A phenylalanine on a loop, just ahead of the last strand, marks this site on 5-hydroxyisourate hydrolase from Pelodiscus sinensis. A 90-residue minibinder packs around its ring and pairs its own second strand with that target strand. None of these binders has been made or tested, so all structures and outcomes are computed.

Target: PLAASSYVTTHAVNTLTGLPAFGLAVHLFRLEGPEMQRMELLKSSTGGDGHPSLFWAPEQVKAGTYKLHFDTGRYWRQLGYASFYPYVEVVFTVTEQSQRLHIPLLLGPFSYTTYRES

Starting binder: MSDDDDVVVLRVELTLSGREIEFVHGFPRAESPPEVEPVEDDGRHRVRMRFLATGREAPLLGPELLRSSEDARRVAEAFQRRADEAARRR

Structure prediction before any mutation:
């Protein structure tokens, strides 16, 4: 069988409260061509558990360069906080050996942390 | 490499409890590098940055990834080294 289980997921946590970040807009792009043009593939928002419904079927996951865009400025503004970042972006590479990419975001109003496990 | 002098982005790769993890942490640039320190509260391990000029603190990692004081110390030391390096470049 040719079933591959590669996909990209994320999870957002509000570090001021320690709780999932609810209502954070997340966009996934593929960067293609000599100018790394952005092709928006998925637009979602995090739910009460901090997860968007952000995944690709195995046939949709190609090797290449991708970007996650988090609209963190809007998120904090809606909660009544000033935010240092208007948004946060994470650029990453999917390879033929990538089976599962989980790239969480730990988000504060003036700092952020992302990480990925292999 | 970055074209935004107002932001510092640190990249650290470590093996924690047998897991290889790459961390990326972004924060506003200040005149001196932050202090990166491990913290333990009620058996839960954290790493945080303290920004000396403003007195602000930013959580960096918490107990979801840090299973021991040794892990927290290793992460804090790695981030401190990168922060010091970034400060010397500007």
């Amino acid at each position: 069988p040719l079933a591959a289980s590669s996909y990209v997921t994320t999870h957002a946590v509000n570090t001021l409260t320690g709780l999932p970040a609810f209502g954070l807009a997340v966009h996934l792009f593929r960067l293609e061509g000599p100018e790394m043009q952005r092709m928006e593939l998925l637009k979602s928002s995090t739910g009460g558990d901090g997860h968007p419904s952000l995944f690709w079927a195995p046939e949709q996951v190609k090797a290449g360069t991708y970007k996650l865009h988090f609209d963190t400025g809007r998120y904090w503004r809606q909660l009544g906080y000033a935010s240092f970042y208007p948004y946060v972006e994470v650029v990453f590479t999917v390879t033929e050996q990538s089976q599962r990419l989980h790239i969480p975001l730990l988000l504060g109003p003036f700092s952020y942390t992302t990480y990925r496990e292999s | 490499m970055s074209d935004d002098d107002d932001v510092v982005v640190l990249r650290v790769e470590l093996t924690l409890s047998g897991r290889e993890i790459e961390f990326v942490h972004g924060f506003p640039r200040a005149e001196s590098p932050p202090e990166v320190e491990p913290v333990e509260d009620d058996g839960r391990h954290r790493v945080r940055m303290r920004f000396l000029a403003t007195g602000r603190e930013a959580p960096l990692l918490g107990p979801e990834l840090l299973r021991s004081s040794e892990d927290a110390r290793r992460v804090a030391e790695a981030f401190q080294r990168r922060a010091d390096e970034a400060a010397r470049r500007r």

Each mutant is built on the best design so far and compared with it. Residues belong to the binder unless marked as the target's.

Is the predicted effect of E22W/V24L/P59Y on affinity enhancing, neutral or detrimental?

Result: Detrimental. On the pairing strand, W22 and L24 keep their backbone hydrogen bonds and pack against target R116 and T114, but the salt bridge to that arginine goes. Y59 loses proline's contact with target T15, while P28 and F51 leave target F110. The new packing apparently cannot cover these losses.

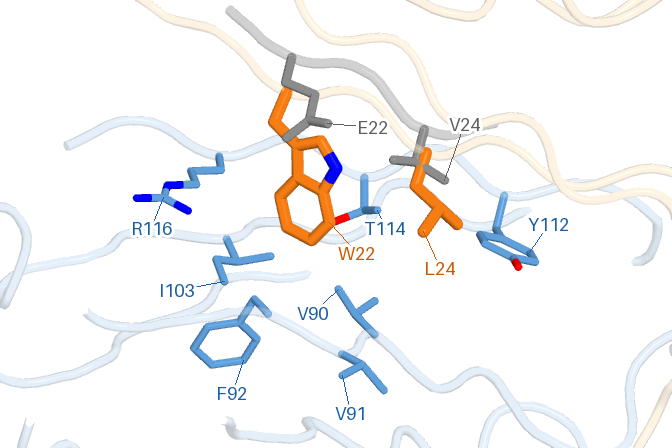
E22W/V24L near target T114 and R116, with old side chains gray, new ones orange and target residues blue. Dashes in these pictures mark polar contacts in a single prediction; the text goes by what most predictions agree on, which may be fewer bonds.

What does D6L/P28I/L60S do to predicted binding?

Result: It is strongly negative, and the binder has no reliable placement. Beforehand, P28 nestles against target F84 and F110, D6 grazes target F84, and the L60 backbone bonds to target T113. Proline's compact ring may suit that aromatic patch better than isoleucine, though any of the mutations could be responsible.

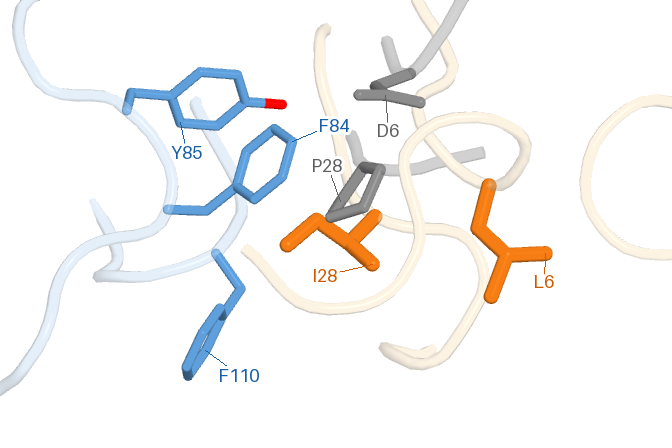
P28I and D6L with target F84, Y85 and F110.

For predicted binding, is E22D/H25V/E64S an upgrade or a downgrade?

Result: Neither; a sideways move. The shorter D22 keeps its backbone bond to target R116 but drops the salt bridge. V25 rests against target T113, giving up histidine's hydrogen bonds to target Y112 and T113, and loop residue S64 sheds only glancing contacts. The contacts do not explain why this costs so little.

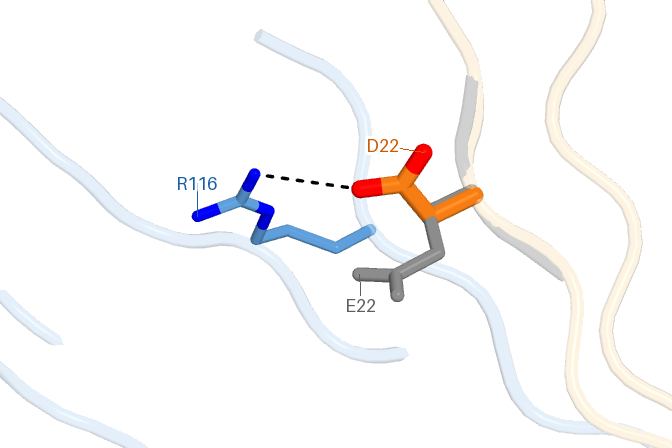
E22D beside target R116.

How would you classify the modelled effect of V24L/H25L/L60Q on affinity?

Result: Highly detrimental, with no dependable binding geometry. The original residues all hydrogen-bond to the target stretch from Y112 to T114. Leucine cannot reproduce the side-chain bonds of H25, but neither can the valine tolerated earlier, so that loss alone seems insufficient.

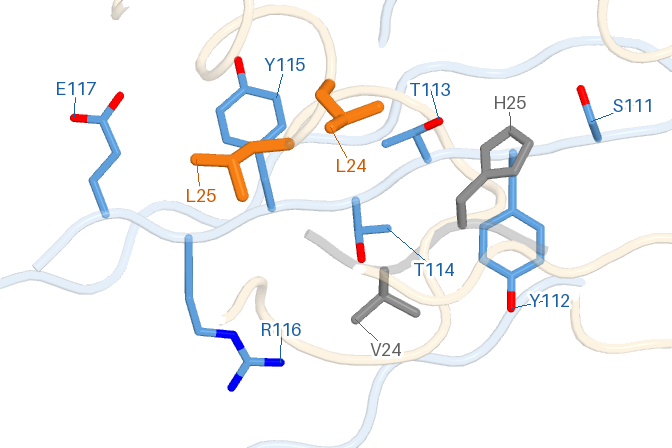
H25L and V24L, overlaid on the earlier pose, along target Y112, T113 and T114.

In brief, what is the expected effect of R19Y/E57I on binding?

Result: Very negative. R19 forms a salt bridge with target E117 at one end of the pairing strand, and E57 on the fifth strand brushes target F110. Removing arginine's charge may loosen that end, but the mutant's position is too uncertain to tell.

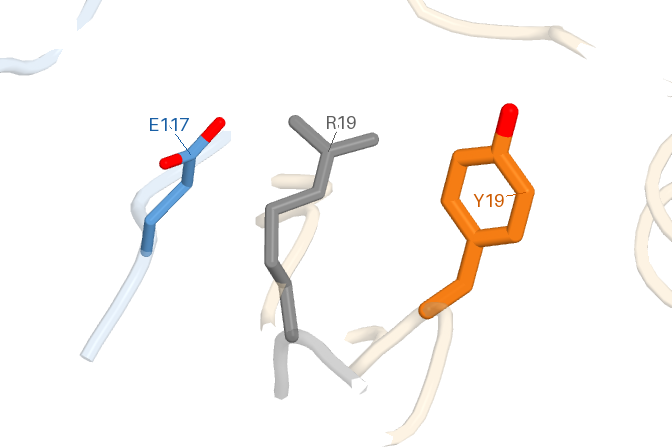
R19Y, overlaid on the earlier pose, near target E117.

Is E22D/F23I an upgrade or a downgrade for computed binding?

Result: A large upgrade, and both mutations are carried forward. D22 again keeps only the backbone bond to target R116. I23 packs against target Y115 as phenylalanine does, while I21 loses its contact with that ring. Isoleucine is β-branched and favors strands, so it may steady the pairing, although neither mutation is tried alone.

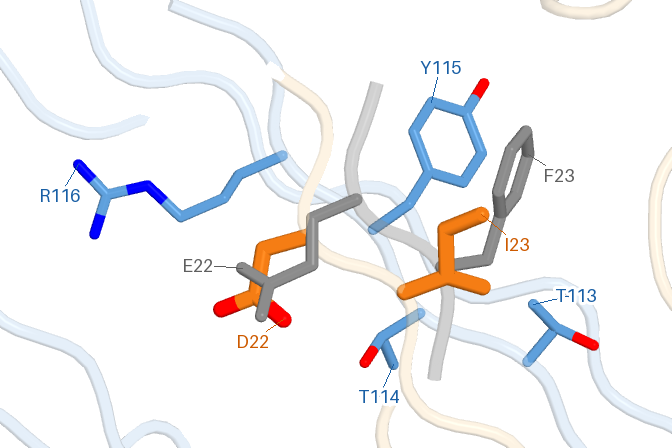
E22D/F23I facing target Y115 and R116.

Is L60G/L65F predicted to be enhancing, neutral or detrimental for affinity?

Result: Severely detrimental. G60 loses the backbone bond to target T113, F51 and A58 come off target F110, and E20 loses a bond to target S118. F65 still meets target Y115, and L61 now reaches target T113. Flexible glycine plausibly unsettles the fifth strand, though the bulkier loop residue may contribute.

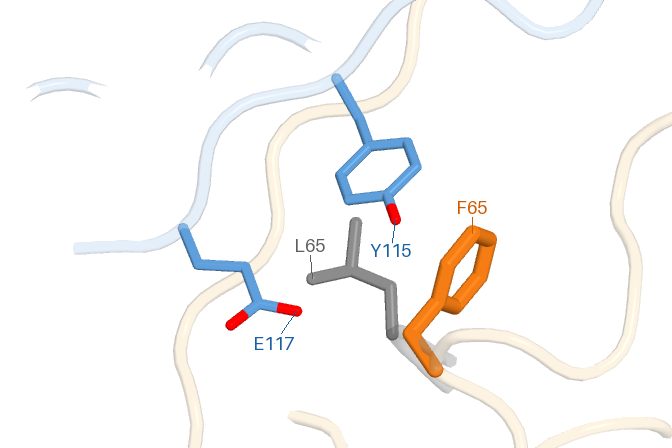
L65F beside target Y115 and E117.

What is the effect of V24P/F27G on modelled binding?

Result: Strongly negative; no convincing complex emerges. V24 and F27 bond through their backbones to target T114 and Y85. Proline lacks the amide hydrogen used in strand pairing and glycine adds flexibility, so together they probably disrupt the strand.

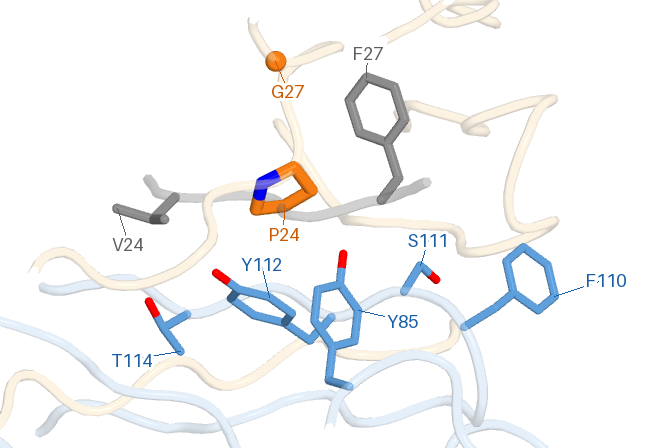
V24P/F27G, superimposed on the earlier pose, with target Y85 and T114.

For expected binding, does R56I/E57L count as an upgrade or a downgrade?

Result: A steep downgrade, leaving the binder's placement unresolved. On the fifth strand, R56 lies against target F110 and E57 skims it. Greasier side chains need not suit an aromatic neighbor: arginine's reach may matter, as may charges that can face water.

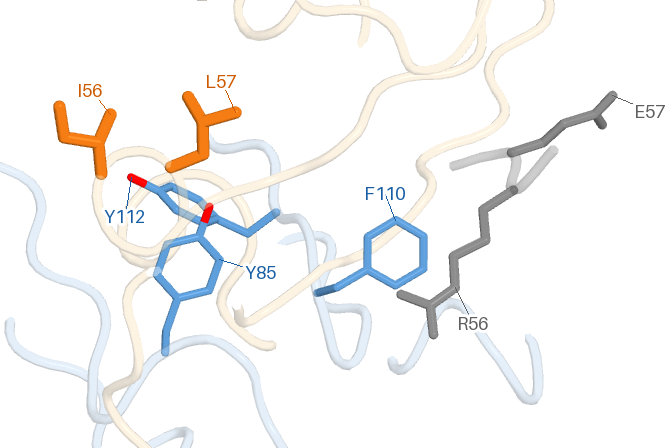
R56I/E57L, superimposed on the earlier pose, near target F110.

How does V7A/I21V/P38A classify for predicted affinity?

Result: Enhancing, and all three mutations join the best design so far. On the first strand, A7 keeps target F84 but releases target Y85. V21 still packs against target E117, position 38 has no lasting target contact either way, and E20 loses a bond to target S118. These contacts offer no clear reason for the gain.

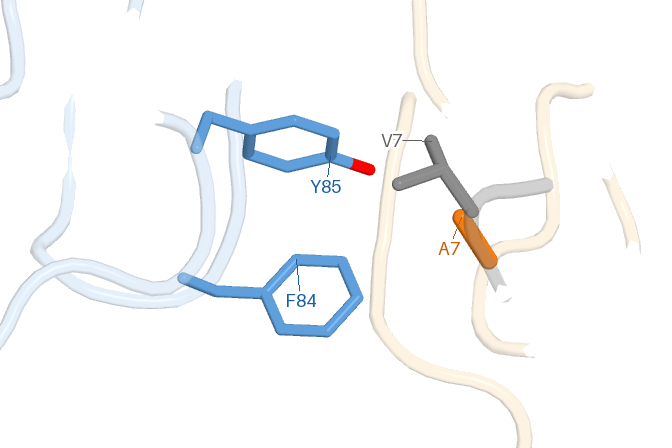
V7A next to target F84 and Y85.

How does R56F/P59Y/E64V affect computed binding?

Result: Negatively. F56 loses arginine's packing against target F110, Y59 only grazes target T15 where proline sits snugly, and V64 remains peripheral. Both mutants containing P59Y weaken that contact, suggesting that the small ring fits better there.

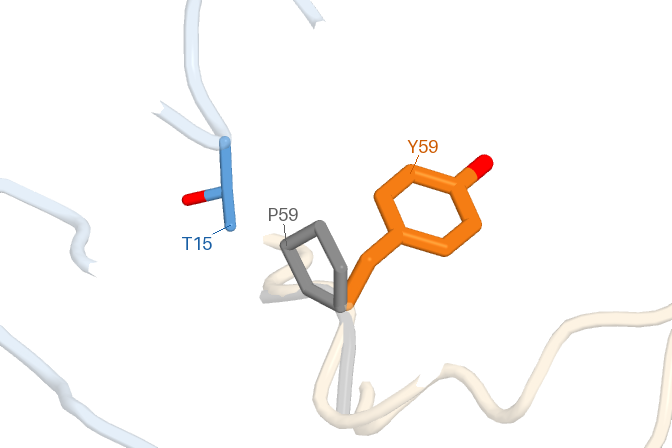
P59Y beside target T15.

Does D22Q/P59Q upgrade or downgrade predicted binding?

Result: It is a major downgrade, without a trustworthy bound arrangement. Glutamine could in principle keep the backbone bond that D22 makes to target R116, as glutamate and tryptophan do. Suspicion therefore leans toward losing the rigid proline against target T15, though this is an inference.

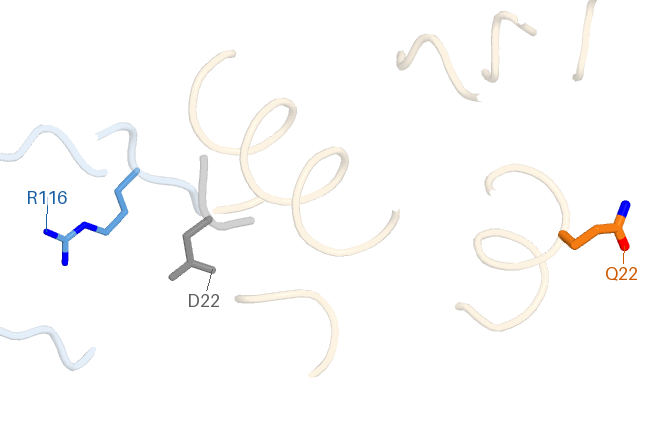
D22Q, placed on the earlier pose, by target R116.

Is the computed effect of V8S/V9E/D22N on affinity enhancing, neutral or detrimental?

Result: Neutral, although the binder shifts. N22 pairs with target T114, and E20 takes over the backbone bond to target R116. S8 stays marginal, while E9 and R11 gain hydrogen bonds to target Y85 and Y112. These may offset losses that include the salt bridge from R19 to target E117.

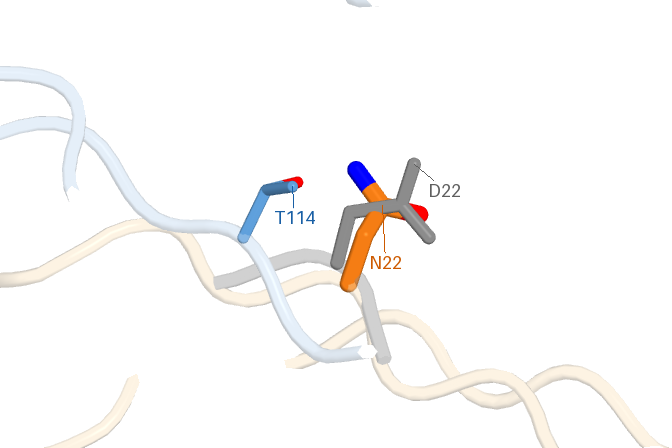
D22N near target T114, with the old binder laid onto the new pose.

What is the predicted effect of S2P/E13R/V24T on binding?

Result: Positive, so these mutations are kept. T24 retains the backbone bond to target T114, and positions 2 and 13 make no stable target contact before or after. Elsewhere, M1 gains target Y85 and E31 gains target F110, while V21 leaves target E117. Threonine keeps valine's strand-friendly branching, but the benefit may be indirect and cannot be assigned to one mutation.

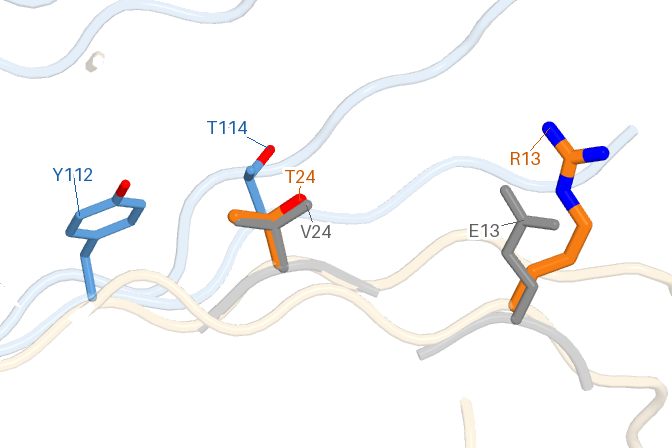
V24T and E13R with target Y112 and T114.

For modelled binding, is I23F/P28A/F51E an upgrade or a downgrade?

Result: A downgrade. F23 still meets target Y115, and A28 keeps proline's contacts while adding a backbone bond to target F110. However, E51 on the fourth strand loses target F110, as do E31 and A58. Swapping an aromatic ring for a charge probably weakens this cluster, and undoing F23I may also cost something.

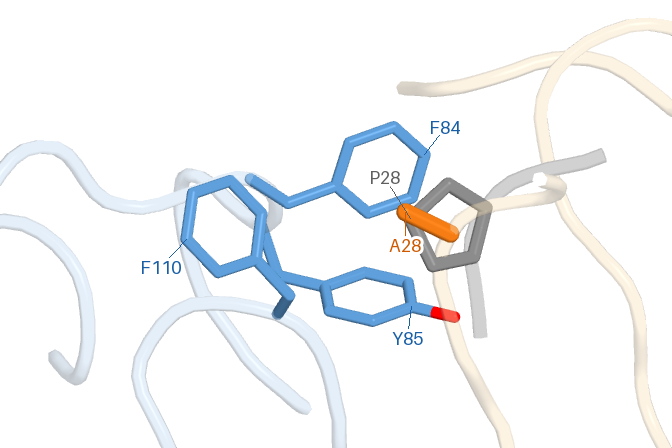
P28A among target F84, Y85 and F110.

How would you classify the expected effect of F27L/E31D/R82E on affinity?

Result: Neutral. L27 preserves the backbone bond to target Y85, which needs no aromatic side chain. The shorter D31 no longer reaches target F110, F51 also loses it, and helix position 82 stays out of contact. Some thinning of that cluster seems tolerable.

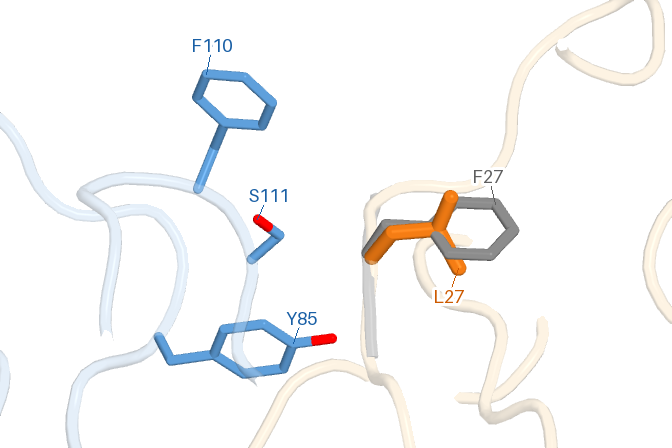
F27L near target Y85, F110 and S111.

The best design overall carries S2P/V7A/E13R/I21V/E22D/F23I/V24T/P38A. Its interface is modelled with confidence, and it is predicted to bind far better than the start.

Final binder: MPDDDDAVVLRVRLTLSGREVDITHGFPRAESPPEVEAVEDDGRHRVRMRFLATGREAPLLGPELLRSSEDARRVAEAFQRRADEAARRR

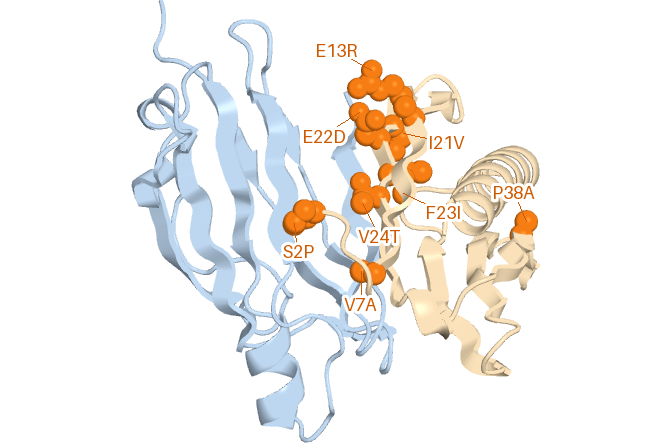
The whole final complex, with the target pale blue, the binder pale orange and side chains that differ from the start as orange spheres.

What does this target want from a binder? The predictions favor a strand whose backbone, at positions 20, 22, 24 and 26, pairs with target S118, R116, T114 and Y112. They favor compact residues along it, as in V21, D22, I23 and T24, with the hydrophobic ones against target Y115. A salt bridge at 22 appears dispensable. The best design keeps a positive R19 opposite target E117 and a hydrogen-bonding H25, though neutral mutants manage without either interaction.

The predictions also favor small residues at 7 and 28 against target F84, an aromatic F51 and a long R56 around target F110, proline at 59 against target T15, and leucine at 60 with its backbone bonded to target T113. Since the mutations come in groups, the warnings are tentative: avoid proline at 24, glycine at 27 or 60, a charge at 51, hydrophobic replacements at 56 and 57, and larger side chains at 59.